Target, a DUF6204 family protein from an unclassified Streptomyces (possibly a single domain of it): MPRSSPPAVEPATGYSQQAGEGMVAHAARAQVTGRFDELEQLLRTRLLDKQHEHDLQFAAFTEDGTFTYTPTLTRFTFRCRIEADADTAVEADDLAAVEAEVMAIVYLTSEKIPFKHLRTTTTCLDDVKIKRPHPQGRRDQHHVHED

Starting design, a 94-residue minibinder: QKEYSLEELISIFEEGFKSKNFKLLDEFFEKLKDFISEDVYQALYTLIKKLMKIFEKSKKGDKFSKRNASRLLKKIVKFLELELSDDFKEAFLQ

A model of the two together, with the target as the first chain:
């Protein structure tokens, strides 16, 4: 029988050597959307010529980021997977959002793509089970009669 | 107007971030303002303010927040050294 709530055992005796510090991975999927800003003719032609490499079918949350857009050349999306070390999912989402937007700006600037109105959304991958630093709360309920 | 090397500007940025000194960060961005687009400037400034806020909020995960902040700072510094340094050099009438 699983316990209803993990006990907050602040004075963990002898368990502090557990690899709980920095072992908790808060992975997040981040999506940075924005608008192209005043595209010069040459840049517009370049983006159209390469559009098939950036089609929405290639949308993916990758470690290095994946940049997609349609031939309308109005909006773009940059998707990445961010792993952040944080105590809570909220902190991890906040850090992931900042990192994703930096990555998008770096990509856009290196490609000389003018942009505006960046918006970032994140989804924490909480379905990845976060292990407590002290795993004594496992399914070992039958050890209750140990004296 | 005093010329700053890229390394000096990065140092001002790092010191402002580490010391939570918005005045130093404002000075850094003021020097960069004429060398990057308004949208890049606003985006970076906003992101750094968000990062500082996260760093201040995460009392319990202070070590983890500092590690994440350091990783992001490193990405920004690398960006400035590689992507903007040529624009800086050309803009300084050298």
């Amino acid at each position: 029988m699983p316990r209803s709530s993990p006990p907050a055992v602040e004075p963990a005796t002898g368990y502090s050597q557990q690899a709980g510090e920095g072992m908790v991975a808060h992975a997040a999927r981040a999506q940075v959307t924005g608008r192209f800003d005043e595209l010069e003719q040459l840049l517009r032609t370049r983006l159209l010529d390469k559009q098939h490499e950036h089609d929405l079918q290639f949308a993916a949350f990758t470690e290095d980021g994946t940049f997609t857009y349609t031939p309308t050349l109005t909006r773009f999306t940059f998707r990445c997977r961010i792993e952040a070390d944080a105590d809570t999912a909220v902190e991890a989402d906040d850090l992931a959002a900042v990192e994703a937007e930096v990555m998008a700006i770096v990509y856009l600037t290196s490609e000389k793509i003018p942009f505006k109105h960046l918006r970032t959304t994140t989804t924490c991958l909480d379905d990845v089970k976060i292990k407590r630093p002290h795993p004594q709360g496992r399914r070992d309920q039958h050890h209750v009669h140990e004296d | 107007q005093k010329e700053y090397s890229l390394e000096e500007l990065i140092s001002i940025f790092e010191e402002g971030f580490k010391s939570k000194n918005f005045k130093l960060l404002d000075e850094f961005f003021e020097k960069l303002k004429d060398f990057i687009s308004e949208d890049v400037y606003q985006a970076l400034y906003t992101l750094i303010k968000k990062l500082m806020k996260i760093f201040e909020k995460s009392k319990k995960g202070d070590k983890f927040s500092k590690r994440n902040a350091s990783r992001l700072l490193k990405k920004i510094v690398k960006f400035l050294e590689l992507e903007l340094s040529d624009d800086f050099k050309e803009a300084f009438l050298q």

The site centred on a helical stretch of the target, where hydrophobic Leu95, Val98, Val102, Ile105 and Val106 lay among acidic Glu91, Asp94, Glu99 and Glu101. Loops carrying Asp85 and Phe115 flanked it. All structures and binding effects described here were computed, and none was measured in an experiment.

The starting design met the site mainly with its third and fourth helices. On helix 3, Val40 touched the target's Phe115, Ala43, Leu44 and Leu47 gathered around its Ile105, and Ile54 lay against its Asp94 and Leu95. On helix 4, Arg67 formed a salt bridge with the target's Asp85, Arg71 and Lys75 did so with its Glu99, and Phe79 covered its Val106 and Thr109. A script chose the swaps, making each candidate from the running best, which was initially the starting design.

The first candidate carried p.Lys57Gln, which was predicted to be harmless but no improvement. The binder's Lys57, on helix 3, had made no lasting contact with the target, so its charge may have mattered little. The glutamine version could not be placed reliably on the target, and the swap was not kept.

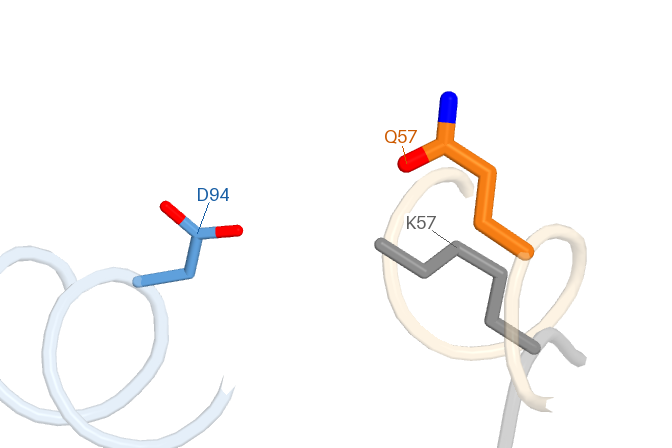
The binder's p.Lys57Gln near the target's Asp94, with the old side chain in gray, the new one in orange and target residues in blue. Throughout, dashed lines are the polar contacts of just the one model drawn; the text goes by what most predictions agree on, which may be fewer bonds.

With p.Leu84Val, on helix 4, the predicted effect was neutral. Neither leucine nor the shorter valine engaged the target. Nearby, the binder's Lys75 picked up the target's Val102 and Met103, while its Phe79 lost Val106 and its Glu83 moved from Ser110 to Thr109. These exchanges apparently balanced out, and the starting design remained the running best.

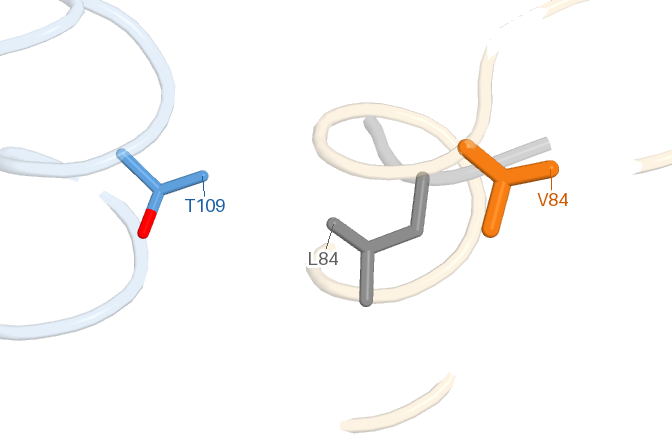
The binder's p.Leu84Val, shown with the target's Thr109.

Together, p.Lys50Asn on helix 3 and p.Ser58Asp in the following loop were predicted to diminish binding. Lys50 had only grazed the target's Val98 and Glu101, and Ser58 its Glu91. The new design had no dependable pose. Removing a positive charge and adding a negative one beside glutamates plausibly suited the surface poorly, though neither swap could be blamed individually. Both were dropped.

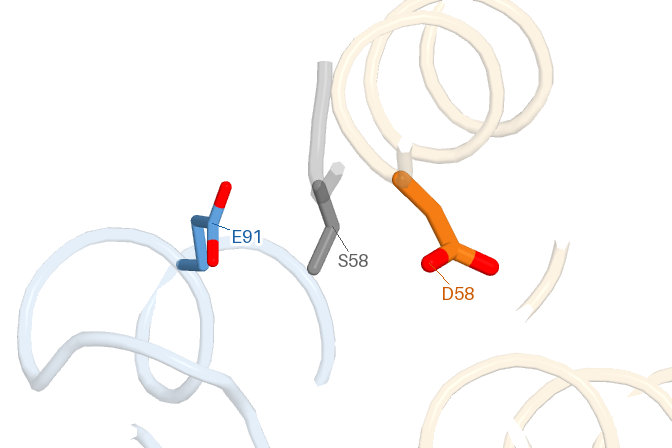
The binder's p.Ser58Asp beside the target's Glu91.

The swap p.Asn68Asp brought a predicted loss. From helix 4, Asn68 had hydrogen-bonded to the backbone of the target's Asp85 and rested against Leu95. Aspartate has nearly the same shape, but its side chain cannot donate a hydrogen bond and would put a negative charge near the target's Glu83 and Asp85. That charge was a likely cause, although the pose was too uncertain to confirm it. Asparagine stayed.

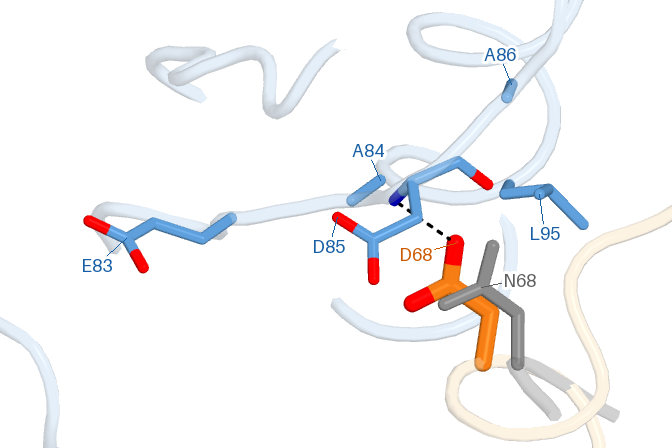
The binder's p.Asn68Asp among the target's Glu83, Ala84, Asp85, Ala86 and Leu95.

At the same position, p.Asn68Arg was predicted to leave binding about unchanged. Arginine gave up the backbone hydrogen bond, but it kept Leu95, touched the target's Ala84 and reached Glu99 to form a salt bridge. The binder shifted, and among other changes its Arg67 lost the bridge to Asp85. One ion pair seemed to have been traded for another, and the swap was not adopted.

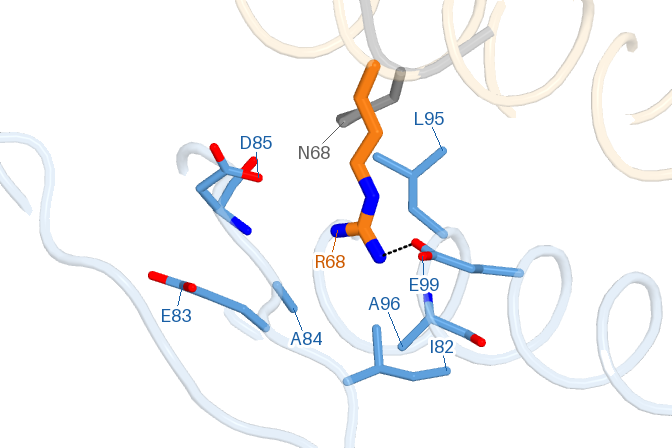
The binder's p.Asn68Arg with the target's Ala84, Asp85, Leu95, Glu99 and their neighbours.

Next came p.Glu81Arg, which was predicted to boost binding greatly. Position 81, on helix 4, made no sustained target contact with either side chain. Elsewhere the binder's Lys50 gained a salt bridge with the target's Glu101, while its Leu44 lost Ile105 and its Glu83 lost Ser110. Reversing the charge may have made the binder more attractive to an acidic surface or settled its own fold, but the contacts alone did not explain so large an effect. This candidate became the running best.

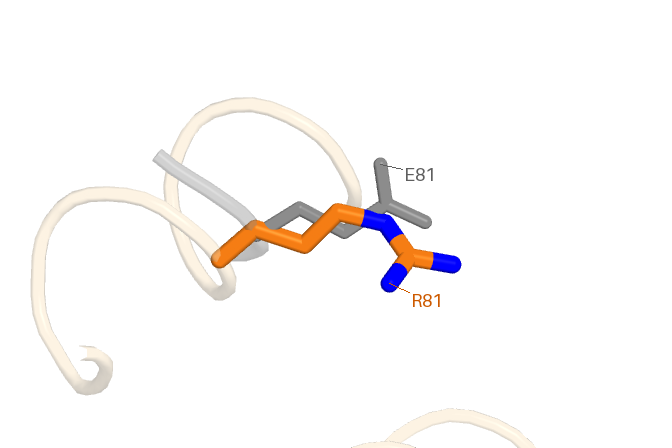
The binder's p.Glu81Arg, with no target residue close enough to be drawn.

For p.Ser70Gln, also on helix 4, the predicted effect was negative. Neither the small serine nor the longer glutamine held a contact with the target, so the interface offered no explanation. Serine was retained.

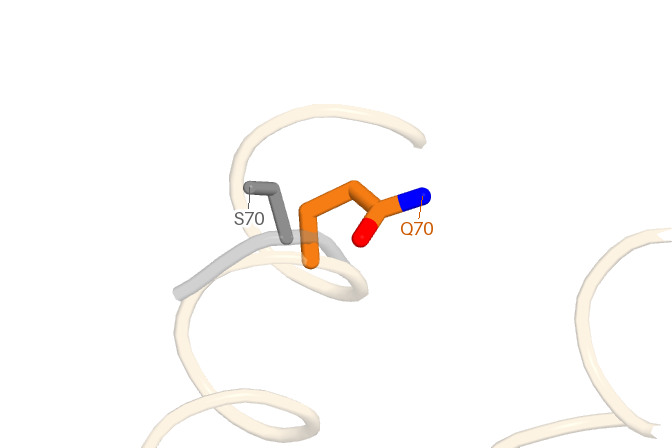
The binder's p.Ser70Gln, with the old binder laid onto the new pose and no target residue near enough to show.

A candidate combining p.Lys75Phe and p.Glu83Lys, both on helix 4, was expected to reduce affinity sharply. Lys75 had lain along the target's Glu99 and formed a salt bridge with it, and the binder's Glu83 had touched Thr109. No reliable pose emerged after the swaps. Replacing a flexible cation with a bulky, uncharged ring beside Glu99 was a plausible cause, but the change at position 83 could have contributed too. Neither was kept.

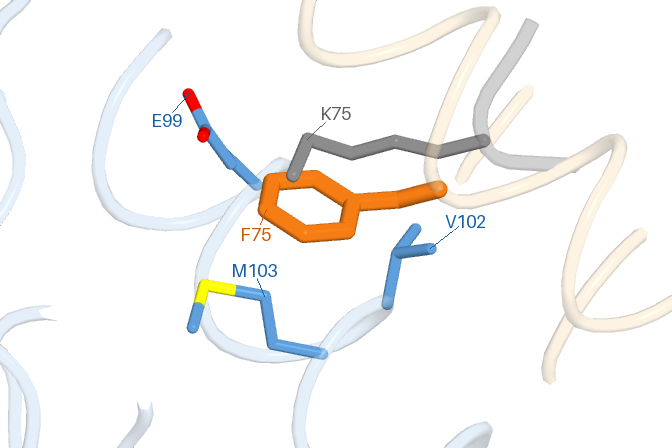
The binder's p.Lys75Phe facing the target's Glu99, Val102 and Met103.

The pairing of p.Lys60Arg with p.Asn68Ala gave a predicted gain. In the running best, loop residue Lys60 had no persistent target contact, and arginine made none either. Ala68 kept the contact with the target's Leu95 but lost the hydrogen bond to the Asp85 backbone. The binder's loop also rearranged: Phe64 left Asp85, Phe64 and Ser65 made backbone hydrogen bonds to the target's Asp87, and Asp62 came against that same residue. A smaller side chain at 68 may have let the loop settle, although the two swaps were not separated. Both were carried forward in the new running best.

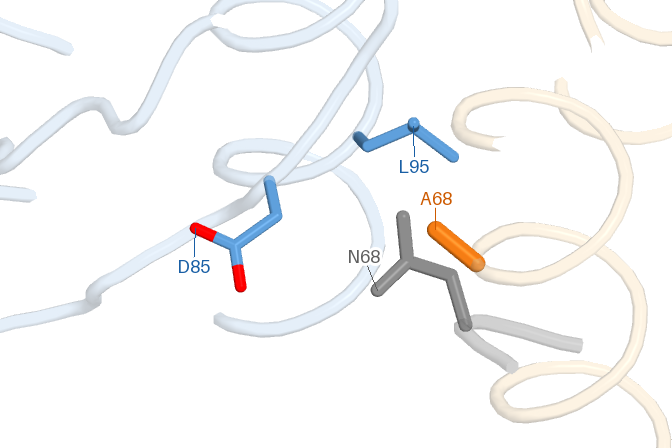
The binder's p.Asn68Ala next to the target's Asp85 and Leu95.

In that loop, p.Gly61Tyr was predicted to be very harmful. Glycine had just brushed the target's Asp87, whereas tyrosine leaned on Glu91. The binder's Asp62 and Phe64 lost their contact and backbone hydrogen bond, respectively, with Asp87, and new contacts along the helices did not compensate. Glycine permits backbone angles that other residues resist, so the loop may have needed its flexibility or its small size. The swap was discarded.

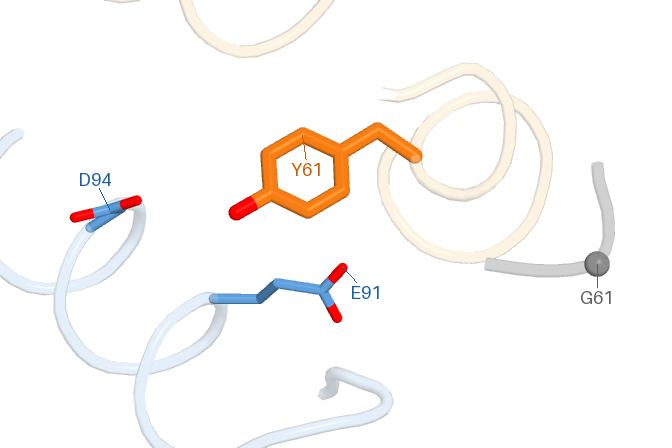
The binder's p.Gly61Tyr near the target's Glu91 and Asp94, with the old binder laid onto the new pose.

A large predicted loss followed p.Lys50Met. Methionine lay against the target's Glu101 and Val102 but could not reproduce the lysine's salt bridge with Glu101. The pose shifted, the binder's Asp39 lost its hold on the target's Phe115, and its Ala43 slid from Ile105 to Thr109. Since the two side chains are similar in length, the result suggested that the charge helped hold helix 3 in register. Lysine stayed.

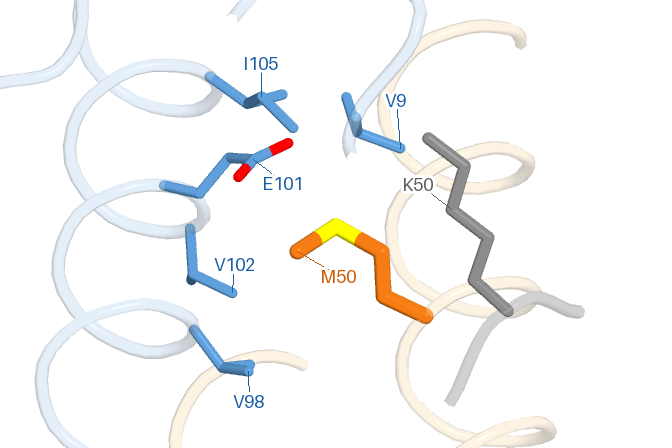
The binder's p.Lys50Met with the target's Val98, Glu101, Val102 and Ile105, the old binder being laid onto the new pose.

The swap p.Asp39Asn, on helix 3, was predicted to diminish binding. Asp39 had rested on the target's Phe115 and hydrogen-bonded to its backbone. Asparagine kept that bond and added another to the target's Asp37, but no longer lay against Phe115. Farther away, the binder's Asp62 and Phe64 lost their links to Asp87. The extra hydrogen bond thus brought no net benefit, and the swap was set aside.

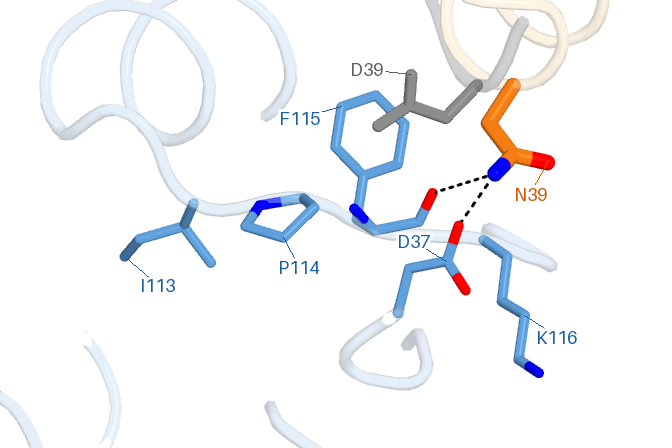
The binder's p.Asp39Asn with the target's Asp37, Ile113, Pro114, Phe115 and Lys116.

Trimming a loop side chain with p.Phe64Ala made no appreciable predicted difference. Phenylalanine had touched the target's Gly22, Met23, Ala86 and Asp87, with a backbone hydrogen bond to the last. Alanine retained only Met23 and Ala86. The ring therefore seemed to contribute less than its spread of contacts implied. The running best was unchanged.

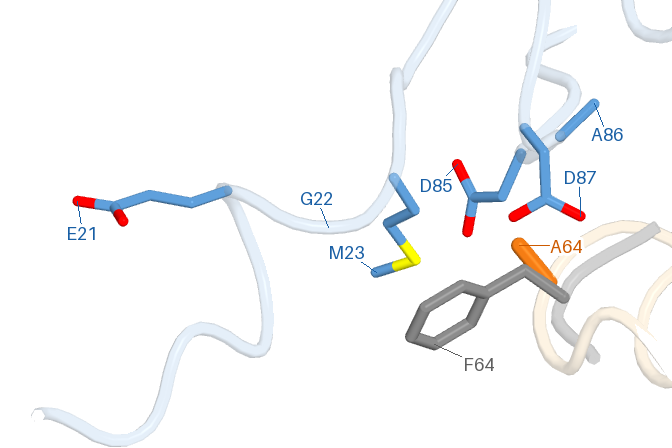
The binder's p.Phe64Ala among the target's Gly22, Met23, Ala86, Asp87 and nearby residues.

On helix 3, p.Leu47Ala was expected to enhance affinity. Leucine had pressed against the target's Val98, Glu101 and Val102, while alanine only skimmed the two valines. Elsewhere, the binder's Arg71 gained a hydrogen bond to the backbone of the target's Glu83 and lay along Glu99, and its Phe64 reached Leu95. The binder's Asp62 also left the like-charged Asp87 and Glu91. Less bulk in the middle of the interface may have let the helices seat better. This candidate became the running best.

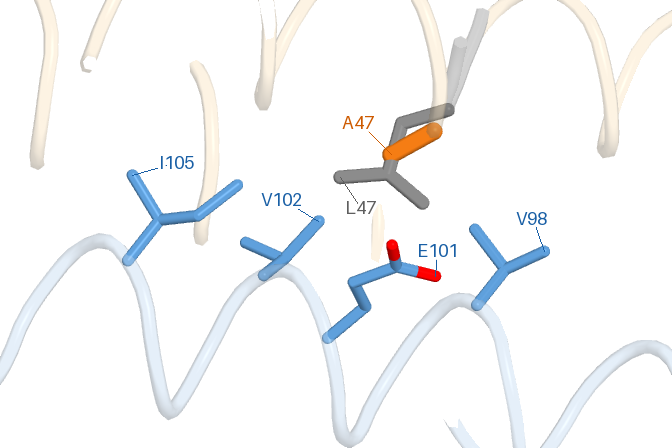
The binder's p.Leu47Ala opposite the target's Val98, Glu101, Val102 and Ile105.

With p.Glu7Asn on helix 1 and p.Glu56Val on helix 3, the predicted effect was strongly negative. Neither position engaged the target before or after. Even so, the binder's Val40 lost Phe115, its Phe64 lost Leu95, its Arg71 lost the backbone hydrogen bond, and its Asp62 returned to the vicinity of Asp87. Asparagine and valine both favor helices less than glutamate does, so an indirect effect through the fold was possible. Both swaps were dropped.

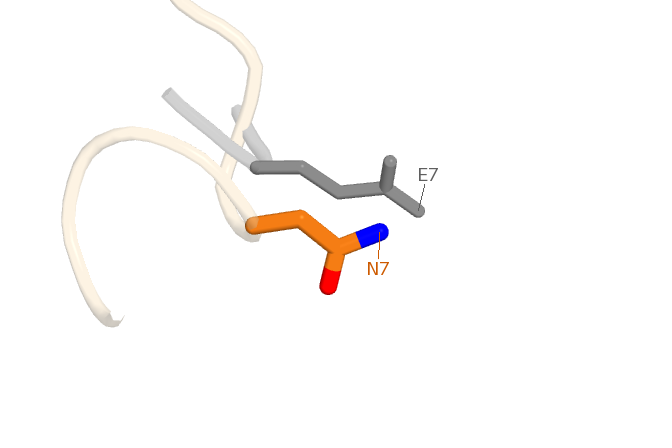
The binder's p.Glu7Asn, with no target residue within drawing range.

Combining p.Glu30Asp with p.Asp39Asn was predicted to be harmless, though without benefit. Position 30, on helix 2, stayed clear of the target. Asn39 again kept the hydrogen bond to the Phe115 backbone, gave up the close fit against that residue and bonded to the target's Asp37. The earlier penalty did not recur, which could have reflected either the accompanying swap or the alanine now at 47. The pair was not kept.

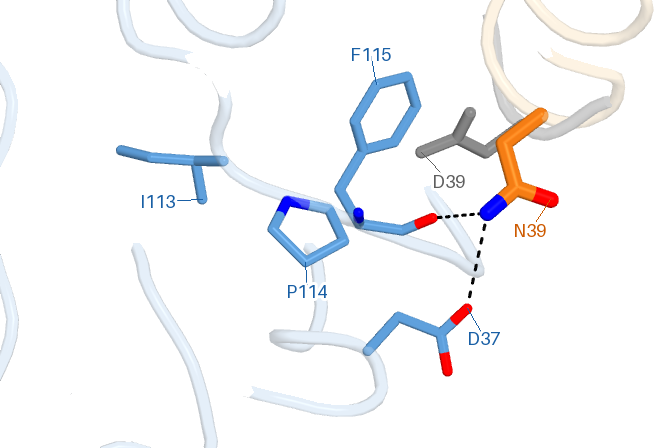
The binder's p.Asp39Asn beside the target's Asp37, Ile113, Pro114 and Phe115.

On helix 4, p.Ser70Gln together with p.Leu72Ile was predicted to be harmful. Gln70 again stayed off the target. Leu72 had touched the target's Val98, Glu99 and Val102, and isoleucine, which branches nearer the backbone, no longer reached Val102. That may have cost something, but p.Ser70Gln had already given a predicted loss alone, so the isoleucine's share was unclear. Neither swap was adopted.

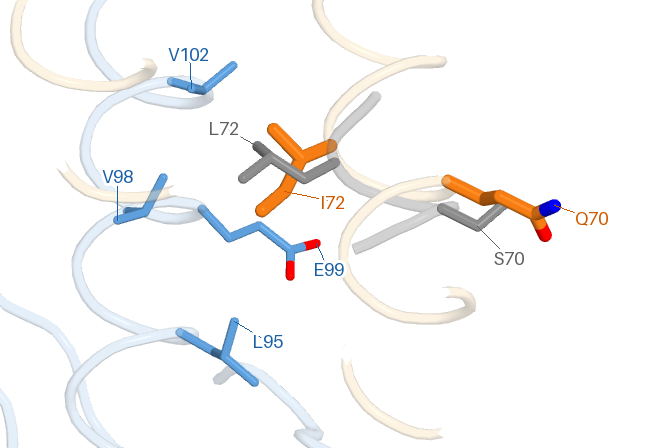
The binder's p.Leu72Ile and p.Ser70Gln, shown with the target's Leu95, Val98, Glu99 and Val102.

The best design overall carried p.Leu47Ala, p.Lys60Arg, p.Asn68Ala and p.Glu81Arg. It was predicted to bind far better than the starting design, and its interface was modelled with confidence.

Final design: QKEYSLEELISIFEEGFKSKNFKLLDEFFEKLKDFISEDVYQALYTAIKKLMKIFEKSKRGDKFSKRAASRLLKKIVKFLRLELSDDFKEAFLQ

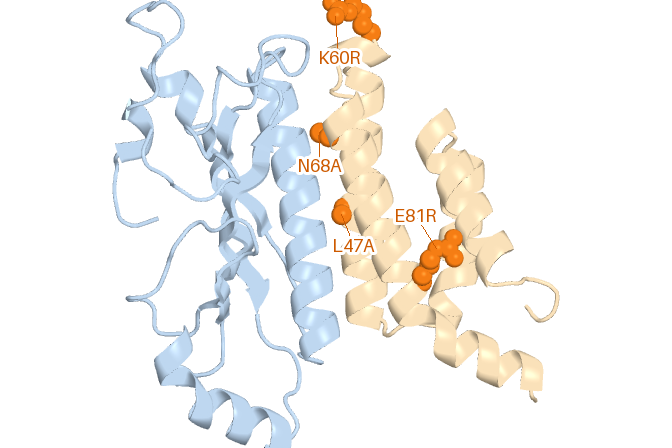
The whole final complex, with the target in pale blue, the binder in pale orange and side chains that differ from the start as orange spheres.

The predictions favored a binder that covered the target's hydrophobic stripe and met the neighbouring glutamates with long, positive side chains. The binder's Lys50 paired with Glu101, and its Arg71 and Lys75 with Glu99. Nonpolar residues supplied the cover: Ile54, Phe64 and Ala68 on the target's Leu95, Leu72 and Ile76 on Val102, Phe79 on Val106 and Thr109, and Ala43 on Ile105. At one end, the binder's Asp39 and Val40 held the target's Phe115, with Asp39 bonding to its backbone.

Small side chains were favored at binder positions 47 and 61, and alanine at 68 as part of a pair of swaps, while the ring at 64 appeared dispensable. Away from the interface, the predictions preferred arginine at 81 and serine at 70. They argued against removing the positive charge at 50, placing an acid at 68 or adding bulk at 61. Less certainly, because these swaps came in pairs, they also argued against an aromatic ring at 75 and residues poorly suited to helices at 7 and 56.